Side-chain preferences of a nanobody against a putative proteasome-type protease

A glutamate on one strand of this putative proteasome-type protease, together with a nearby aspartate, gives the binding site an acidic flank. Hydrophobic strand residues, several loops and a helix make up much of the remaining surface.

The target sequence is: MTYCLAITMDAGLVFASDSRTNAGADQVSTYSKMHTFEVDEDRVFVLLTAGNLATTQAVLARLKRDIEDNVEESLHTVRGMSDAAEYLGRVNREEQEKHGEALTKAGFRADASFIIGGQFAGQEPEIYLVYPQGNFITASSHTRFLQIGESKYGKPILDRIVSHDGDLGDAARCALVSIDSTMRSNVTVGPPIEVIVYERDSLTFEHYLCLEADDTYLTDLKRAWDDNIKAAFRDLPRFDWEAARGSKRRGTEVTVNRRSTRKPSKKTG

The binder is a nanobody, starting from this sequence: QLQLVESGGGLVQAGGSMRLSCAASRNIAVGEVGWHRQAPGKQRELVAKIERFETDYADSVKGRFTISRDNTKNTVYLQMNSLKVEDTAVYYCAAGNSLLFSAYWGQGTQVTVSS

Predicted structure:
């Protein structure tokens, strides 16, 4: 199983993916779901993959072969991000059709989904979700993220936190929390977690992270998120009836430390 | 433009070890990066490549050569152990979408393995 996401911010793009795949009972392995393409000073792409592994591998192989063979239409010849998404959508549908009958007869799904994002020199950075049927959508000012795979557990994080005025660091932290939330509920999504933070107009991938399960930053981030959520929950307003019956027996609140050290808030919100 | 500079080549006895380094002018952590070699009178061949945490090796070097990457230094290494005379070649660092077709190349470094 897979969880990948991309976030669009005014300052650039963030891409994040898990690396776990299952080949059957007790056959968990690591596979990178994040792939990059660059033409120096001209264009960059990040491709995130989900769904049938044979299909995504066939799509990737065709994208690379079209570049290698200098065919008329490839990631090197398309003129913008929407054209790249359209080309990817056609390749995706065609590769599914080649293998779909055999897989369907064997009781497997051939479907694959992609996120493709990036920037052409002189154009806006963009992200697109490419569906199994080859149609696609882009992010907008109303929805600044796209997801593929096991999106259900991570979506509430993105919905609450992603904002127009956040920086790329905030977007990257949000992506990591979204993947962590998914890993807590779905054992088939797992480390390493790969992150690309793409700065607008840089046309290069200067910020790449590969976070293993035991990575210190990831561990600290997960602990901080968990502790702060629990603190926020304790600060929720009480019902009026709770004060009127202050002697009622309450279940034991598990508070190991009755006094917490908190830094003053410096932000208004 | 991406620039790649190899170092660490030279003369070594058969059975010995050598480490090649490739310094990149910018971040190369996300693309395919690797090593090709060209022996006299031979075509250039892929020796080893790395993309993220996935590696691939030519059959002739498996178990003897190890590719690695230090992303903080934008540097790729080729550790070559149990060297054979047949490993004598010019070794080229390459980076790009595909190391066979869409790669930026270094100038090469000579490795000579003597008997």

Residues are numbered sequentially along each chain, not by an antibody scheme. All structures and changes in binding described here come from computation rather than measurement. Each design is compared with its parent, the best design up to that point.

The first edit, S98T, alters a CDR3 serine that hydrogen-bonds to the target's Glu68. Predicted affinity is lower, and the complex cannot be modelled reliably. Threonine's extra methyl group may crowd the loop.

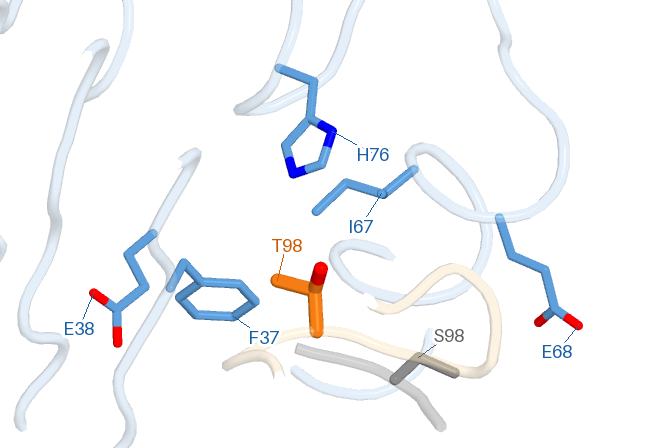
S98T near target Phe37, Glu68 and His76, with the old side chain gray, the new one orange and target residues blue. Here and below, any dashes link polar atoms that lie close in one sampled model; some don't hold up in repeat predictions, and the text doesn't count them.

Also in CDR3, S102K replaces a serine that only grazes target Ile67 and His76. The result is a predicted loss, with no dependable placement of the binder. The serine's faint contacts do not explain it.

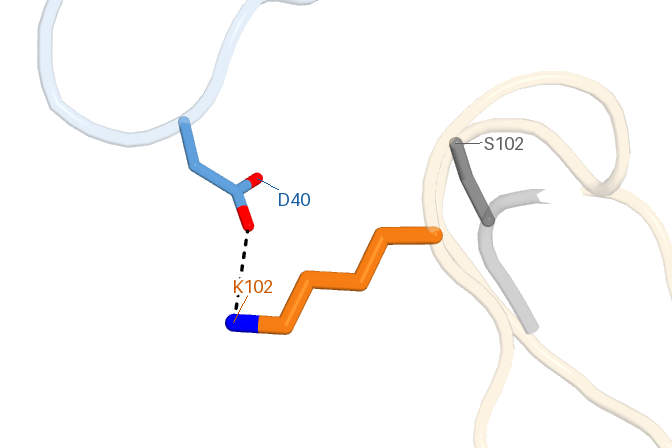
S102K near target Asp40, with the parent overlaid on the new pose.

V30F changes a CDR1 valine that nestles against target Thr36, Ile196, Phe205 and Tyr208, its backbone hydrogen-bonded to Thr36. The modelled interface deteriorates sharply, and the binding mode becomes uncertain. This largely hydrophobic patch probably lacks room for a ring.

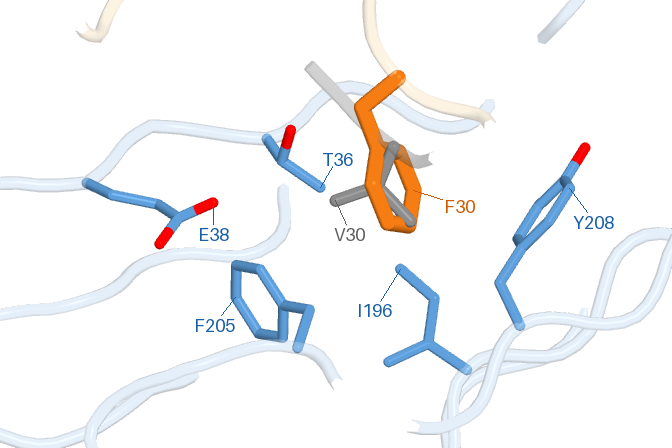
V30F among target Thr36, Ile196, Phe205 and Tyr208.

V30K exchanges the same valine for lysine. Predicted affinity is far lower, again without a trustworthy structure. Lysine is long and its charge is costly to bury, so both edits suggest a need for something compact and nonpolar.

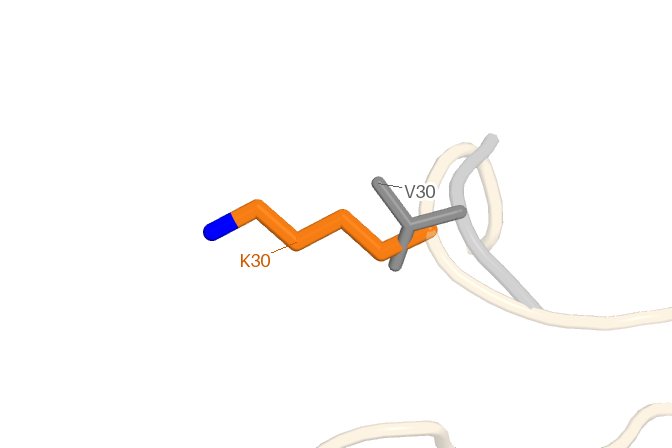
V30K, with the parent overlaid on the new pose.

In F101V, a CDR3 phenylalanine resting against target Glu68 becomes valine. Predicted affinity is essentially unchanged, and the parent stays. Valine still meets Glu68, which suggests that the ring adds little, although binder Glu32 loses its salt bridge to target Lys64 and binder Asn97 its hydrogen bond to target His76.

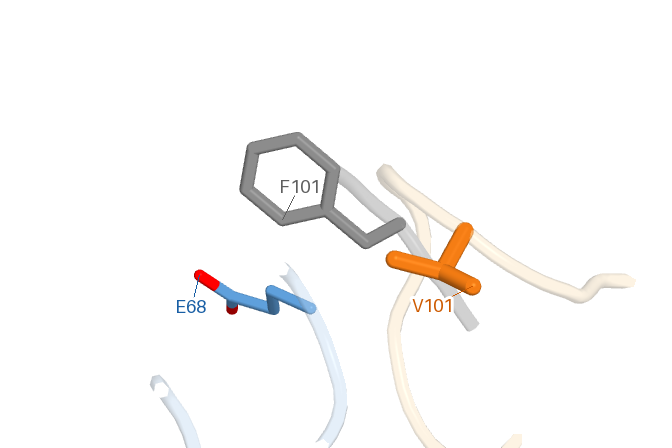
F101V beside target Glu68.

G31N adds a side chain in CDR1, where glycine scarcely reaches target Thr36. This is expected to enhance affinity, and the design becomes the parent. Asn31 hydrogen-bonds to target Glu38, while binder Glu32 and Glu51 lose their salt bridges to target Lys64 and binder Arg52 its packing against target Met34. The new bond may help, but so may replacing a flexible glycine.

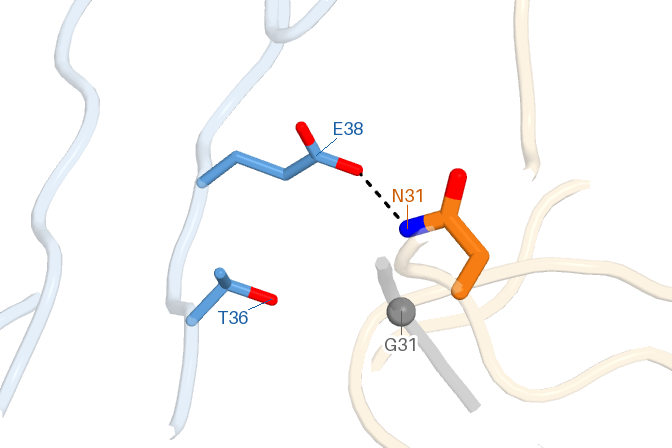
G31N with target Thr36 and Glu38.

R52V removes a CDR2 arginine that forms a salt bridge with target Glu194 and a hydrogen bond to the backbone of target Met34. A large predicted loss follows, leaving the binder's position unresolved. The likely cause is that a short, nonpolar side chain can supply neither interaction.

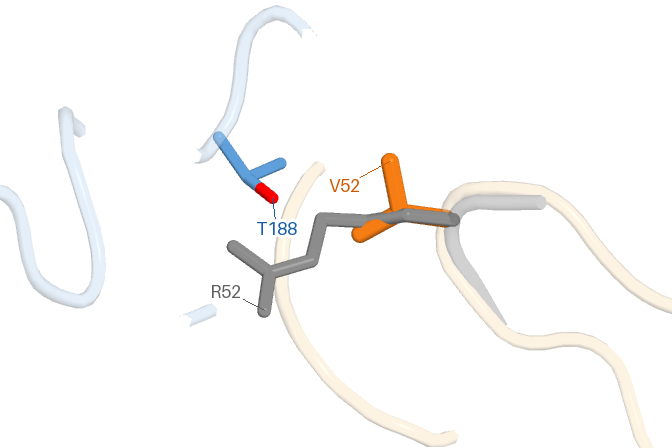
R52V near target Thr188, with the parent overlaid on the new pose.

In CDR1, R26M replaces the arginine that pairs with the target's acidic Glu38 and Asp40. Predicted affinity is much lower, and no convincing complex emerges. Methionine keeps much of arginine's length, so the missing charge and hydrogen-bond donors are probably responsible.

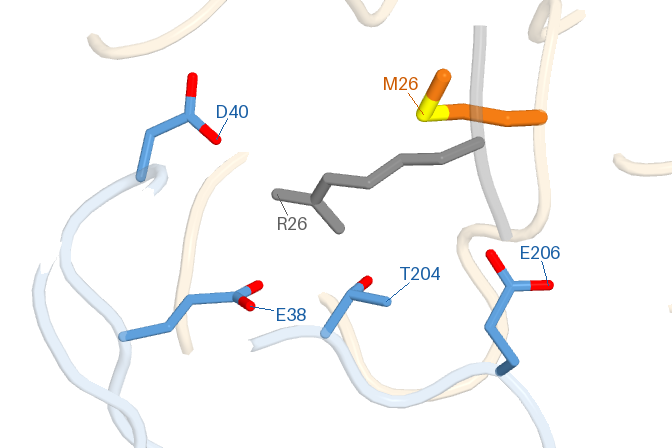
R26M with target Glu38, Asp40, Thr204 and Glu206.

N31D turns the binder asparagine that bonds to target Glu38 into aspartate. The edit is expected to reduce affinity greatly, and it yields no reliable binding geometry. Because the two side chains are almost the same shape, repulsion from Glu38 is a plausible explanation.

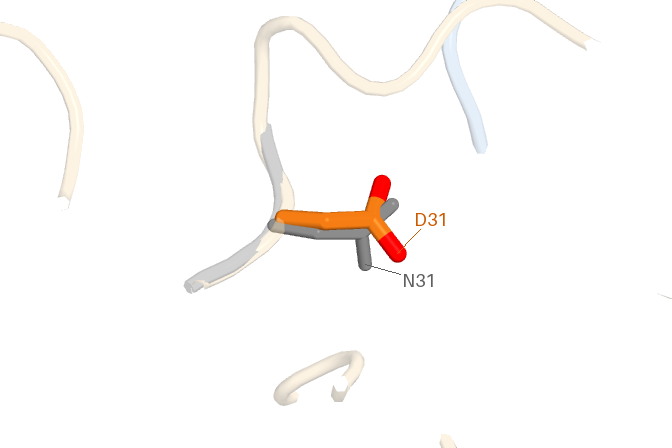
N31D, with the parent overlaid on the new pose.

N31M instead puts methionine in place of that hydrogen-bonding asparagine. The modelled interface improves, and Met31 is carried forward. It only brushes target Glu38, while binder Arg26 gains a hydrogen bond to target Thr204. A direct bond from position 31 thus seems unnecessary. An uncharged side chain may steady the loop better than glycine, without repelling the acidic flank.

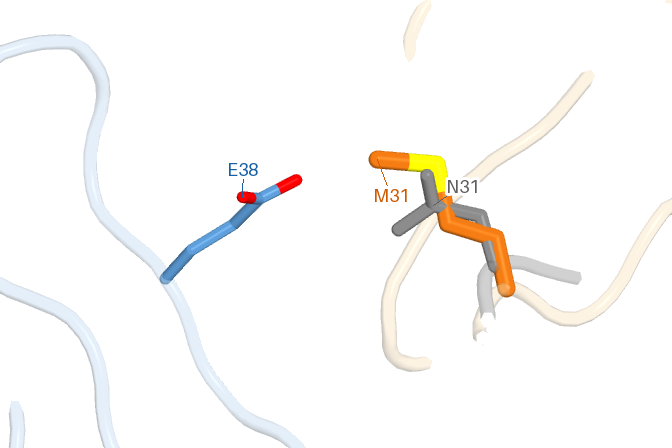
N31M beside target Glu38.

F53Y adds a hydroxyl to the CDR2 ring that lies among target Ser19, Thr30, Tyr31, Ser32, Pro192, Glu194 and Cys210. Predicted affinity is lower. Tyrosine hydrogen-bonds to Ser19 but loses contact with Glu194. Elsewhere, the backbone of binder Val30 gains a bond to target Thr36, and binder Arg52 parts from target Tyr208. The new bonds may not repay the cost of desolvating the hydroxyl and disturbing the packing.

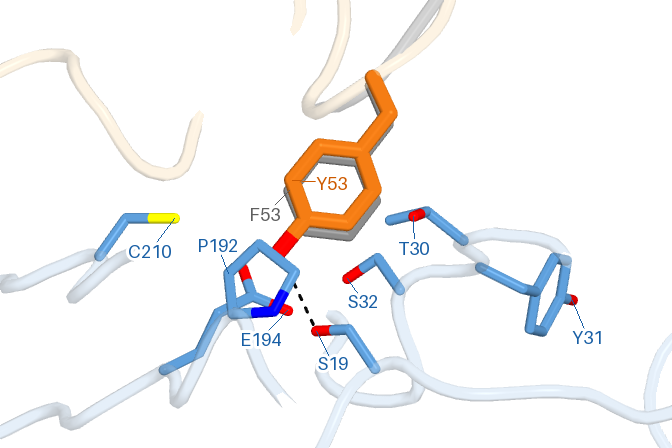
F53Y among target Ser19, Tyr31, Pro192 and Glu194.

N97V changes a CDR3 asparagine that lies against target Thr36 and Phe37 and hydrogen-bonds to the backbone of Thr36 and Glu38. This brings a predicted loss. Valine retains only the contact with Phe37, suggesting that this strand is better served by a polar partner.

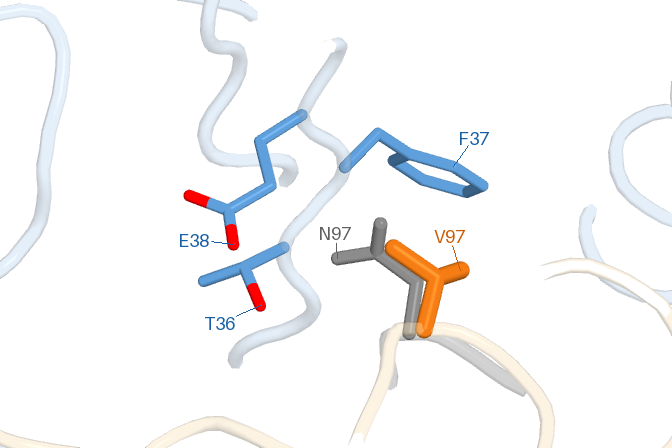
N97V with target Thr36, Phe37 and Glu38.

F53L trades the binder's broadly contacting CDR2 ring for leucine. The modelled interface deteriorates. Leucine reaches only target Ser32 and Glu194, and binder Arg52 no longer leans on Ser32. Taken with the tyrosine design, this points to a pocket suited to a plain aromatic ring.

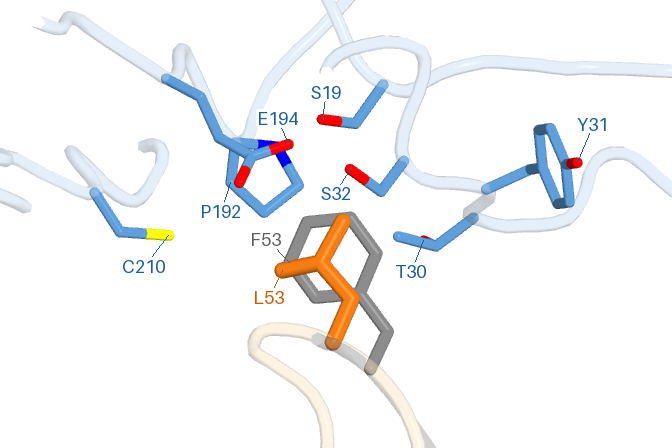
F53L among target Tyr31, Ser32, Pro192 and Glu194.

The next design combines L100Q and F101P in CDR3. In the parent, Leu100 makes only glancing contact with target Glu68, while Phe101 lies against target Lys64, Ile67 and Glu68. Together the edits give a large predicted gain, and both are kept. Gln100 settles against target Phe37 and Ile67, whereas Pro101 has no lasting contact with the target.

Neighbouring binder residues shift too. Asn97 exchanges its bond to the backbone of target Glu38 for one to the side chain, Ser98 bonds to the backbone of target Thr36, and Leu99 meets target His35. Proline may restrain the loop in a shape that fits the strand, but neither edit is tried alone, so the credit belongs to the pair.

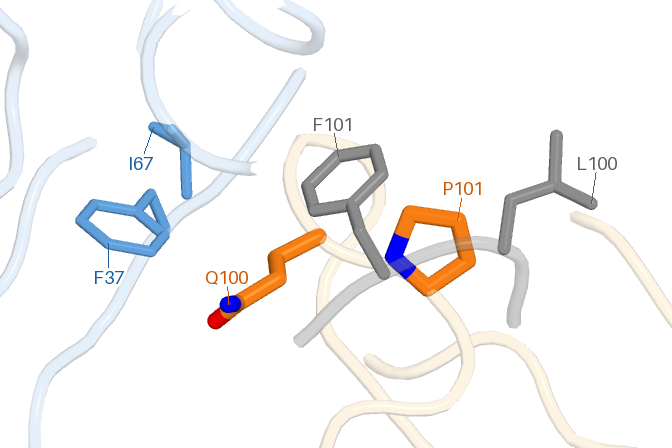
L100Q and F101P with target Phe37 and Ile67, the parent overlaid on the new pose.

N97L replaces the binder asparagine that now hydrogen-bonds to target Thr36 and Glu38 and touches Phe37. Predicted affinity is far lower. Leucine contacts target Phe37, Lys64 and Ile67, and binder Gln100 reaches target Glu68. However, binder Ser98 and Leu99 lose their bonds to the backbone of target Thr36, and Leu99 leaves target His35. As with valine, hydrophobic contact appears unable to replace the hydrogen bonds that hold CDR3 along the strand.

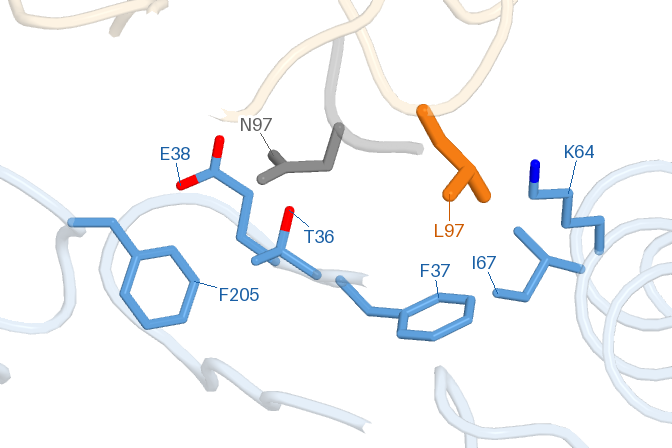
N97L with target Thr36, Phe37, Glu38, Lys64 and Ile67.

The best design overall carries G31M, L100Q and F101P. Its interface is modelled with confidence, and its predicted affinity is far higher than that of the starting nanobody.

Its sequence is: QLQLVESGGGLVQAGGSMRLSCAASRNIAVMEVGWHRQAPGKQRELVAKIERFETDYADSVKGRFTISRDNTKNTVYLQMNSLKVEDTAVYYCAAGNSLQPSAYWGQGTQVTVSS

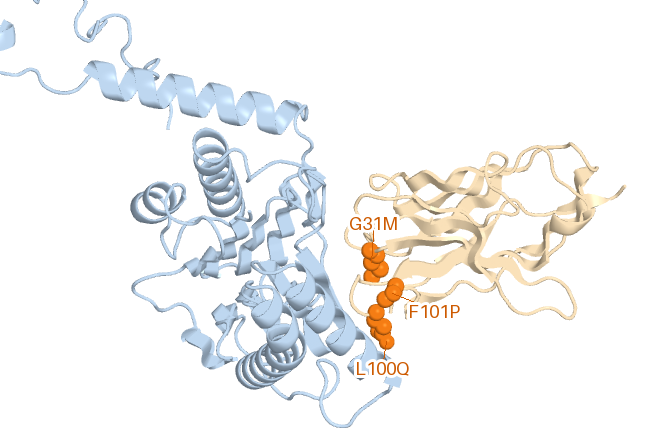
The whole final complex, with the target pale blue, the binder pale orange and the side chains that differ from the start as orange spheres.

Against this target, the predictions favor a binder that engages with all three CDRs. Arginines at binder positions 26 and 52 meet the target's acids, the first Glu38 and Asp40 and the second Glu194. A compact valine at 30 suits the hydrophobic patch around target Ile196, phenylalanine at 53 suits the pocket by target Pro192, and uncharged methionine is the best of the residues tried at 31. In CDR3, the favored arrangement has Asn97, Ser98 and the Leu99 backbone hydrogen-bonded to the target strand around Thr36, followed by the Gln100 and Pro101 pair. Salt bridges to target Lys64 appear dispensable.

The predictions weigh most heavily against removing either arginine, or placing bulk or charge at binder position 30, an acid at 31 or leucine at 97. They also disfavor valine at 97, tyrosine or leucine at 53, threonine at 98 and lysine at 102.